Side-chain swaps in a minibinder against a bacterial Gfa-like protein

The target is a bacterial Gfa-like protein, modelled with this sequence: MAETKKYTGGCHCGRFTFEVDTDLGTAISCNCSICTKRGLLLTFATPEQFALKKGQQDELKKYQFNKKVIDHLFCPDCGVEAFGTGKTPDGKTMFAINVRCLEGVDLAALQPRPVDGRSF

The binder starts as this 70-residue sequence: SRVQRLQDEVLREVGLTPSMGNPFYFLFHLFELQREIRARLAAGESDEEIRRAMLPYSREEKELMRRYQQ

The predicted pose of the binder on its target:
């Protein structure tokens, strides 16, 4: 049974760090172009589960693909997308977490759900 | 897995697909559904109880996604 744990994550250079409560069992492997090119292995978090600890969100560079849903954010110094933000159809904020950027995660042990996102 | 199978059954019955509306809304719902199913399994609910609870939830989400179509 997967349990929610607190993880620390961030970009490569350390300019941005965050904490997130997640069970990692909700990870999604999307094969769309942006996810493939940036190496995104995604889970999502609500604002109650996510806290940016170092750096401010408005310092991240933004790339919008499909402008209604997700802001893809990346560190301007090292280029890593540690997380992005988006809104559900009813306007709730969600954080899109790149699981590859979490500390202490055995990526080979994950069983991400494949999603065919090539039509995004 | 049991979680993924239950997810797939709910999504199939509701007719909710990644191509419907904005695909990222589908991903958000997939995440939320997975979390809820895991919580109910941990609480000891059966597959049938979970499907019964999740179908109305996914139907509401599909309708919201239809309202915000691309």
């Amino acid at each position: 049974m997967a349990e929610t744990k607190k993880y620390t994550g961030g970009c490569h250079c350390g300019r941005f760090t965050f904490e997130v409560d997640t069970d990692l069992g909700t990870a999604i492997s999307c094969n769309c172009s942006i996810c493939t090119k940036r190496g995104l292995l995604l889970t999502f978090a609500t604002p109650e589960q996510f806290a940016l600890k170092k750096g401010q969100q408005d310092e991240l560079k933004k790339y919008q693909f499909n402008k209604k849903v997700i802001d893809h954010l990346f560190c301007p110094d090292c280029g890593v997308e540690a997380f992005g933000t988006g809104k559900t159809p009813d306007g709730k904020t969600m954080f899109a977490i790149n699981v590859r950027c979490l500390e202490g995660v055995d990526l080979a042990a994950l069983q991400p759900r494949p999603v065919d996102g090539r039509s995004f | 897995s049991r979680v993924q199978r239950l997810q797939d059954e709910v999504l199939r019955e509701v007719g909710l697909t990644p191509s419907m509306g904005n695909p990222f809304y589908f991903l958000f719902h997939l995440f939320e559904l997975q979390r809820e199913i895991r919580a109910r399994l941990a609480a000891g609910e059966s597959d049938e109880e979970i499907r019964r609870a999740m179908l109305p939830y996914s139907r509401e989400e599909k309708e919201l996604m239809r309202r915000y179509q691309q």

All structures here are predicted, and every judgement of binding is computed from them rather than measured.

The first mutant of the binder, F24Y+Q34I, is predicted to leave affinity about as it is. In the starting design, F24 on the second helix lies against target V69 and I70, while binder Q34 touches target T26 and hydrogen-bonds to the backbone of target G25. Tyrosine adds a hydroxyl to the ring, and an isoleucine side chain cannot hydrogen-bond, but the mutant has no reliable placement from which to read their effects. The starting design remains the parent sequence, the best so far, on which the next mutant is built.

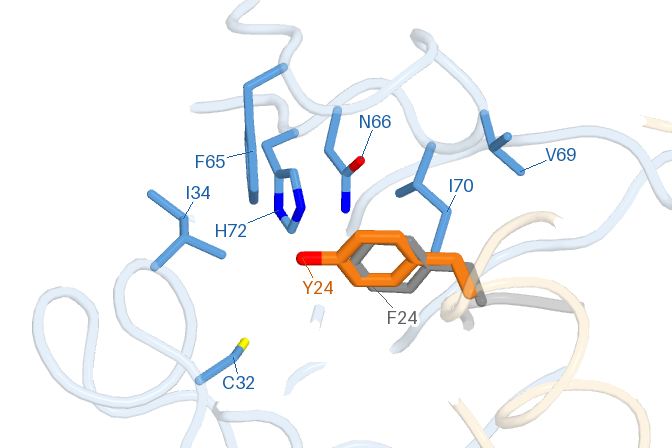
F24Y near target V69, I70 and H72, with the old side chain in gray, the new one in orange and target residues in blue. These views use one predicted model apiece and draw its polar contacts as dashes; only those that persist from model to model count as bonds in the text.

Against the parent sequence, F31Q+Q34E is roughly equivalent in predicted binding. Binder F31 rests on target T26 and F44, whereas glutamine touches only the latter and hydrogen-bonds to its backbone and to target T43. Binder E34 hydrogen-bonds to target T26. The binder also shifts, and its R38 leaves target G25, so gains and losses may cancel. Neither swap is kept.

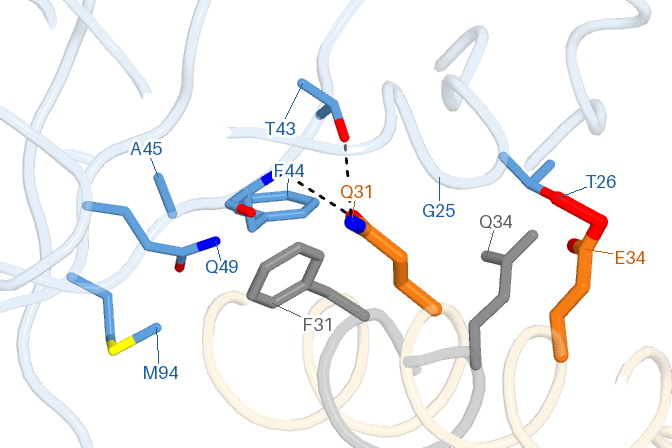
F31Q+Q34E beside target G25, T26, T43 and F44.

The F28Y+F31P+M65R mutant is predicted to be a worse binder than the parent sequence. Binder F28 normally sits among target F44, T88 and M94, a largely nonpolar setting where a hydroxyl may lack a partner. Proline at binder position 31 removes an aromatic contact and probably distorts the second helix, while M65 on the third helix has no stable contact to lose. The mutant's position is uncertain, and these effects cannot be separated.

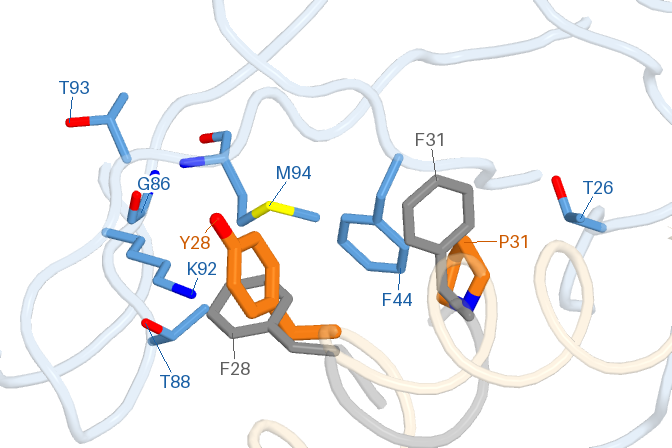
F28Y+F31P, with the mutant overlaid on the parent's pose, near target T26, F44, T88 and M94.

Q4W+Q7E improves predicted affinity for the target. On the binder's first helix, Q4 touches only target R113, but tryptophan spreads across target P112, R113 and P114. Binder E7 replaces a neutral hydrogen bond to the same arginine with a salt bridge, alongside the one from binder D8. A broad ring suits proline surfaces and a carboxylate suits arginine, so either swap could contribute. Although binder R38 loses its hydrogen bond to target G25, both swaps enter the parent sequence.

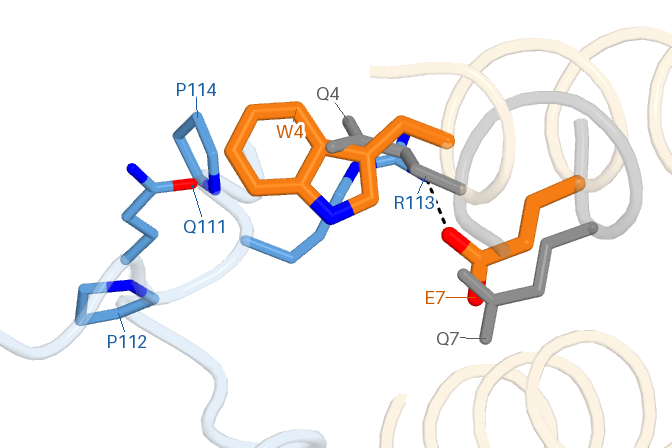
Q4W+Q7E alongside target Q111, P112, R113 and P114.

Compared with this new parent sequence, W4R+D8R+N22H is modelled as weaker. It removes the tryptophan and binder D8's salt bridge, putting positive charges at two positions that face target R113. Repulsion is a plausible cause, though no dependable complex emerges to show it. The swap at N22, a binder loop residue that touches target V69, cannot be judged separately.

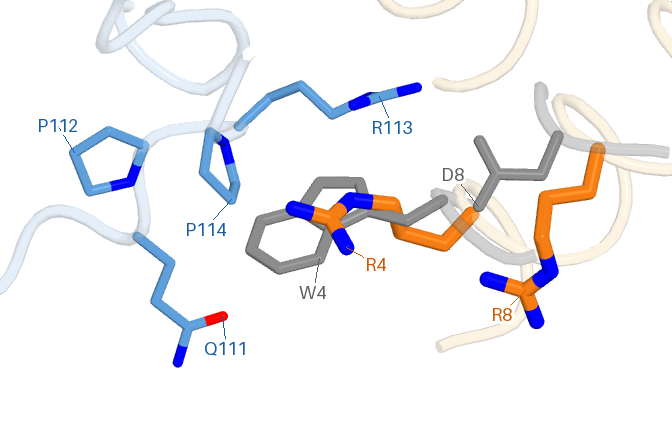
W4R+D8R with the target segment from Q111 to P114.

The W4E+P23M mutant is predicted to be a far worse binder. Glutamate might complement target R113 in charge, but it lacks the flat surface that tryptophan lays over the flanking prolines. At the start of the binder's second helix, methionine replaces a rigid proline that touches target F120. Loss of the tryptophan is a reasonable suspect, but the new contacts are unresolved.

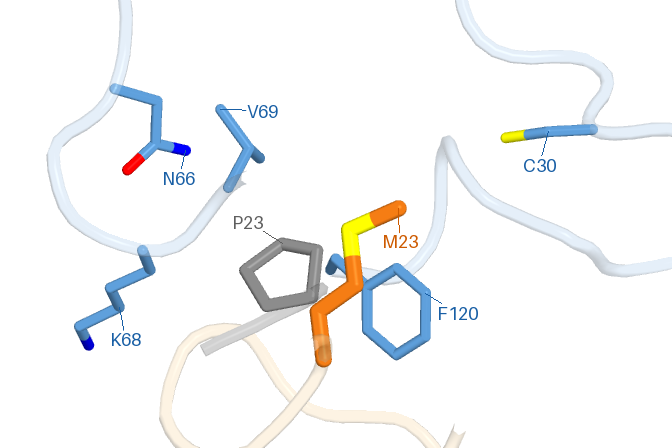
P23M near target C30, V69 and F120.

P23L+Q34N raises the computed affinity. Binder L23 retains the contact with target F120 and also reaches target C32 and G117. The shorter amide of binder N34 stays against target T26 and now hydrogen-bonds to it. Elsewhere, binder F24 gains target L42, while binder N22, L27 and R35 ease away from target V69, F120 and T26, respectively. Wider nonpolar coverage and a well-placed amide may together outweigh those losses, and both swaps are carried forward.

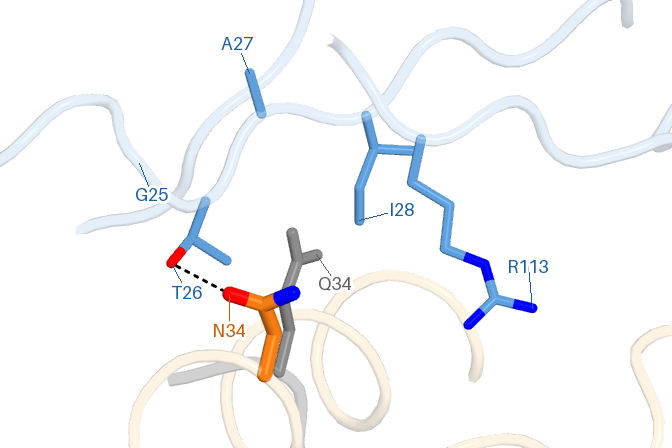
Q34N beside target G25, T26 and I28.

Relative to the updated parent sequence, F24Y+L41R is much weaker in the prediction. Binder F24 is by now surrounded by target I34, C35, L42, I70 and H72, where an added hydroxyl could be awkward. Binder L41 makes no lasting target contact, but a charge there might disturb the packing of the binder's own helices. The mutant cannot be placed with confidence, and since F24Y was tolerated in the first mutant, tyrosine cannot simply be blamed.

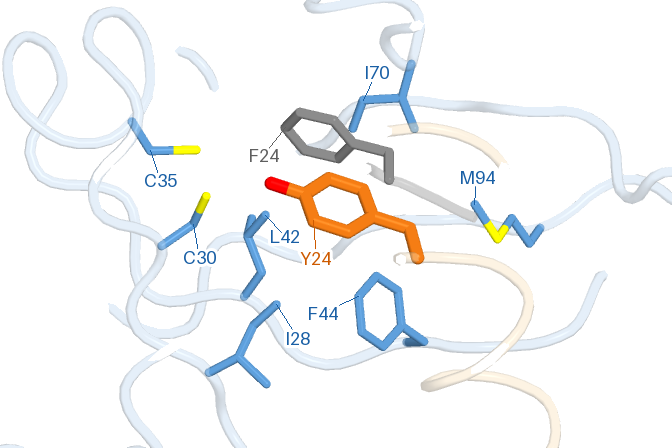
F24Y among target C35, L42, F44 and I70.

The F31V+N34Q+R35H mutant is expected to be a far poorer binder than the parent sequence. Valine shrinks the side chain covering target T26 and F44, glutamine lengthens the amide bonded to target T26, and histidine replaces an arginine that only grazes target T26 and Q49. All three swaps thus alter the helix face over one target threonine. With no trustworthy arrangement for the mutant, the contacts do not reveal which matters.

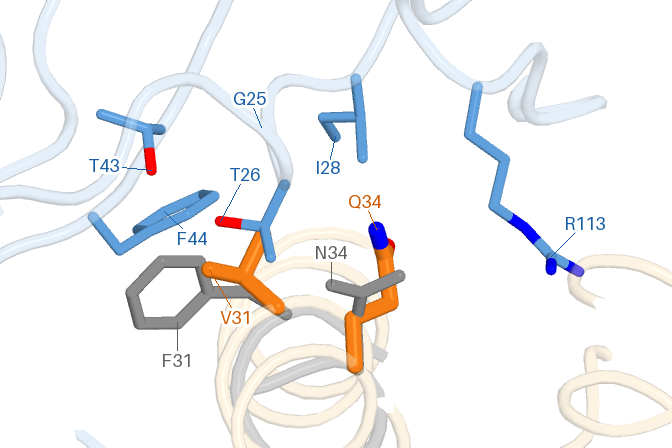
F31V+N34Q near target T26, I28 and F44.

F24Y+F31V+R35H improves the modelled affinity and becomes the parent sequence. Binder Y24 lies on target F44, V69 and I70, binder V31 fits against target T26 and I28, and binder H35 touches target A2 and hydrogen-bonds to target D23. Binder R38 gains target A2 and a hydrogen bond to the backbone of target M1, and binder Y25 reaches target M94. Binder L23 and L27 give up target C32 and C30, respectively, and binder N34 loses its hydrogen bond. Each swap has already appeared in a mutant predicted to be far weaker, suggesting either that L41R and N34Q did the harm there or that these three depend on one another.

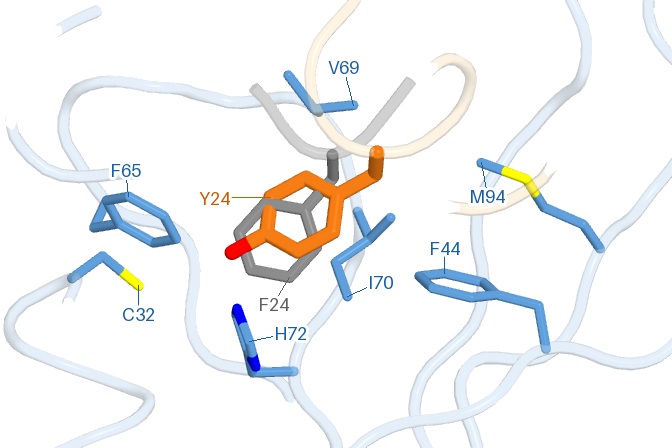
F24Y with target F44, V69, I70 and H72.

Set against that parent sequence, P18A+N34Q is predicted to be weaker. Binder P18 rests on target F120 from a loop, and alanine scarcely reaches it. Binder Q34 gains a hydrogen bond to the backbone of target T26, but binder V31 loses that threonine, and binder H35 loses both target A2 and its bond to target D23. The new hydrogen bond may come at the expense of its neighbours' fit.

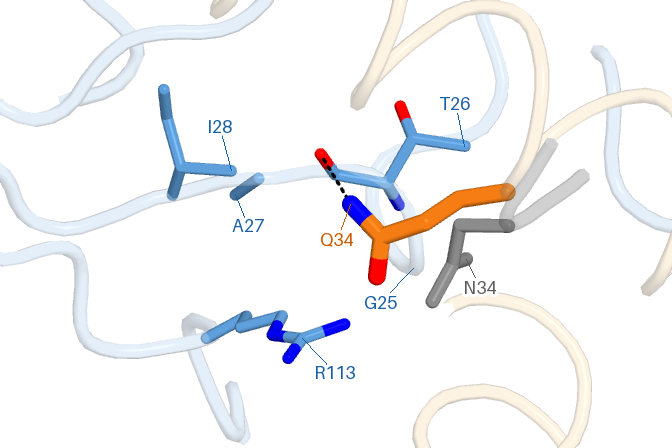
N34Q next to target G25, T26 and A27.

The L30F+L64A mutant is computed to be a much worse binder. Binder L30 lies against target R113, and L64 on the binder's third helix covers target P89 and D90. Phenylalanine may crowd the first site while alanine leaves a gap at the second, although the mutant's binding geometry is too uncertain to confirm either.

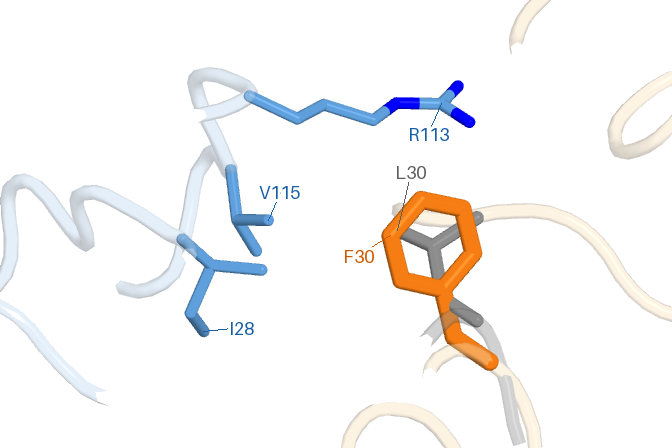
L30F near target I28, R113 and V115.

P18A+N34Q+L55I lowers predicted affinity. Binder position 55 has no consistent target contact with either side chain, and binder A18 this time stays on target F120. Binder Q34 again bonds to the backbone of target T26. Although binder L27 gains target C30, binder Y24, V31 and H35 lose target F44, T26 and A2, respectively. A repeated decline with the loop contact intact points towards the longer amide, without isolating it.

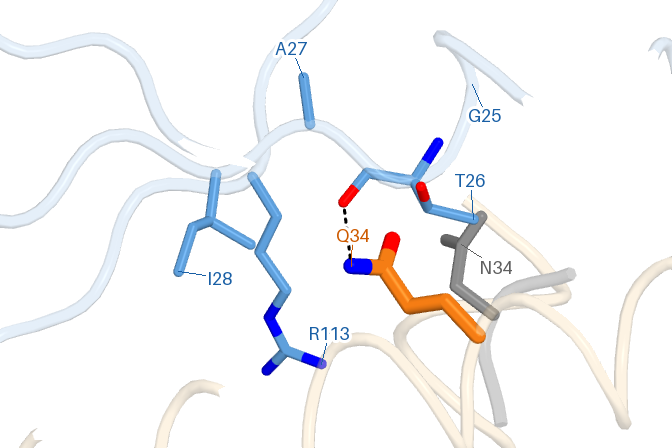
N34Q with target T26, A27 and I28.

Beside the parent sequence, L27F+F28K is modelled as far weaker. Binder L27 contacts target I28, F44 and V115, and binder F28 contacts target F44, T46 and M94, so together they cover the hydrophobic middle of the site. No convincing complex is predicted for the mutant. Burying a lysine there would probably be costly, and the larger ring beside it may not fit.

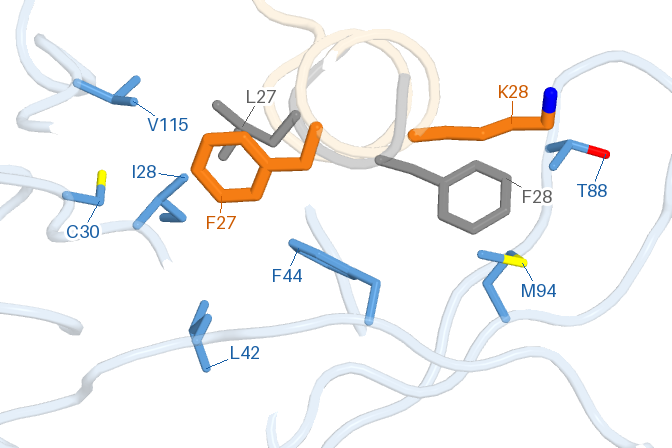
L27F+F28K among target I28, F44, M94 and V115.

The D8Q+M20E+L30Q mutant is predicted to be a far worse binder. Binder D8 loses the charge needed for its salt bridge to target R113, and binder L30, which leans on the same arginine, becomes polar. M20, in a binder loop, has no regular target partner. A poorer fit around the arginine is a likely explanation, though it rests on the parent's contacts because the mutant's are undetermined.

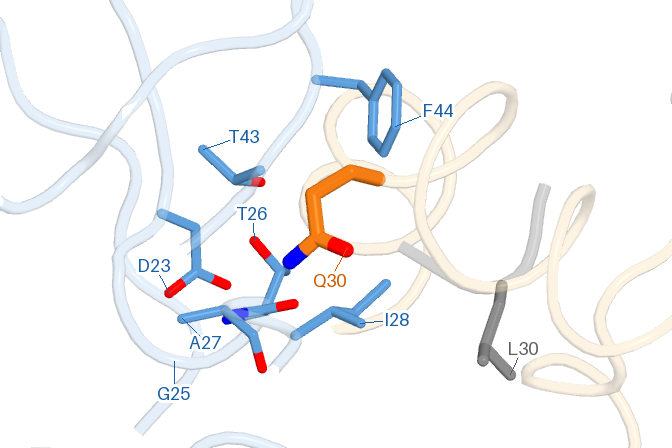
L30Q, with the mutant superimposed on the parent's pose, near target T26, I28 and F44.

D8E+G21Y+Y68D sharply reduces the computed affinity. Binder E8 preserves the salt bridge to target R113, and binder Y21, like the glycine before it, finds no stable contact. Aspartate at binder position 68 loses the tyrosine's contact with target P89. The binder shifts, separating its Y25 from target M94 and loosening its H35 from target A2 and D23. The missing ring or a loop stiffened by the loss of glycine could underlie the movement.

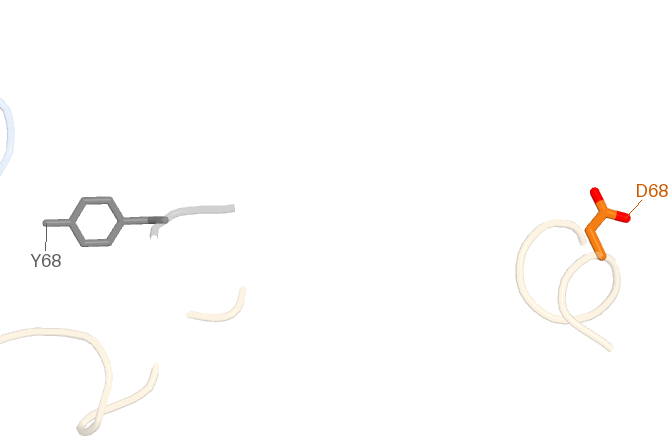
Y68D, with the parent binder laid onto the mutant's pose and no target residue close enough to draw.

Against the parent sequence, V31S+N34Q is far weaker in predicted binding. Serine offers little of the nonpolar surface that binder V31 presents to target T26 and I28, and glutamine again lengthens binder N34 beside that threonine. Both could loosen this part of the helix, but the mutant has no well-defined position from which to tell.

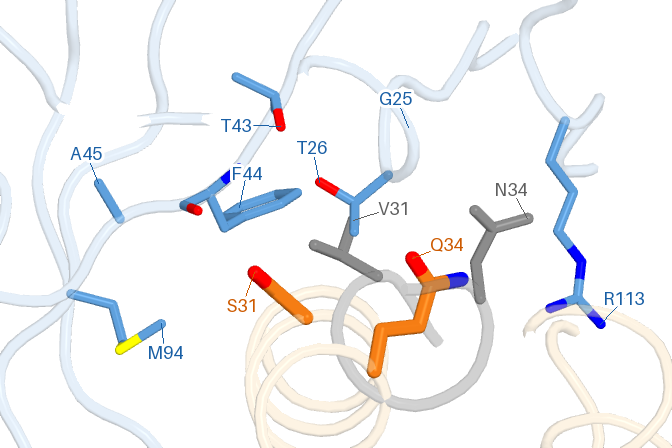
V31S+N34Q near target G25, T26 and F44.

The W4F+H35R mutant is expected to be a much poorer binder. Phenylalanine keeps target P112 and R113 but falls short of target P114. Binder R35 forms a salt bridge with target D23 and a hydrogen bond with target T22, yet binder R38 loses target M1 and A2, and binder L23 loses target F120. The added charge pairing apparently does not make up for reduced coverage elsewhere.

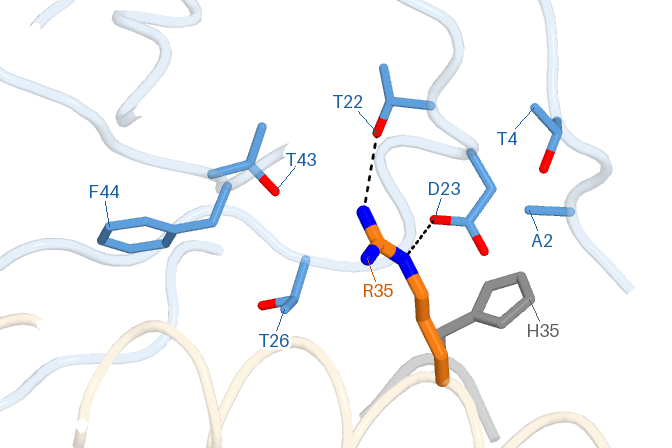
H35R beside target A2, T22 and D23.

W4R+P18A greatly weakens predicted affinity. Binder R4 still touches target R113, but it brings like charges together and no longer covers target P112 or P114. Binder A18 keeps target F120, which makes the arginine the likelier cause. Binder L23 and F26 gain target C30 and V115, respectively, while binder H35 loosens from target A2 and D23 and binder R38 loses its bond to target M1.

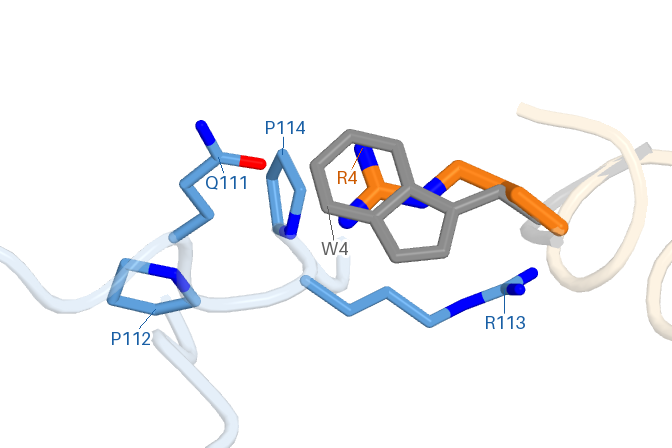
W4R alongside target P112, R113 and P114.

The best design overall carries Q4W+Q7E+P23L+F24Y+F31V+Q34N+R35H, has a confidently modelled interface and is predicted to bind far better than the start. Its sequence is: SRVWRLEDEVLREVGLTPSMGNLYYFLFHLVELNHEIRARLAAGESDEEIRRAMLPYSREEKELMRRYQQ

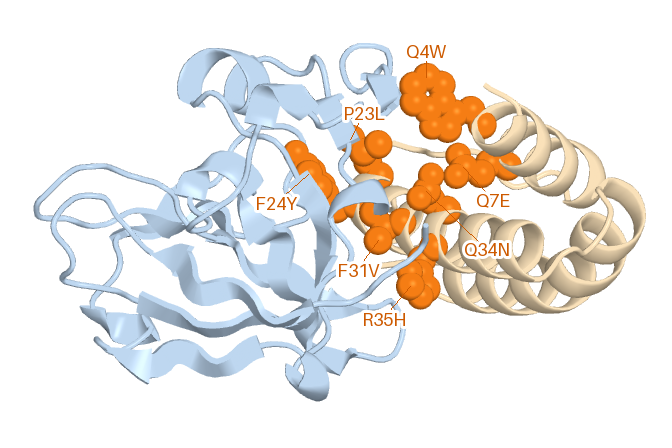
The whole final complex, with the target in pale blue, the binder in pale orange and side chains that differ from the start as orange spheres.

The predictions favor a binder that surrounds target R113 with complementary chemistry: a broad tryptophan at binder position 4 to span the flanking prolines, acids at 7 and 8, and leucine at 30. Over the hydrophobic surface around target F44, they favor leucine at binder position 27 and aromatic rings at 24, 25 and 28. At the edges, binder P18 and L23 cover target F120, and binder L64 and Y68 cover target P89. Near target T26, the preferred combination is compact, with a nonpolar valine at binder position 31 and a short amide at 34, while binder H35 and R38 supply polar partners for target D23 and the target's N-terminus.

The predictions disfavor mutants that put positive charge beside target R113, shrink the ring at binder position 4, place proline within the second helix, lengthen binder N34 to glutamine, or replace the nonpolar contacts at binder positions 28, 30 and 68 with polar or charged side chains. Because every mutant combines swaps, these preferences belong to combinations, and the same swap can fare very differently with different neighbours.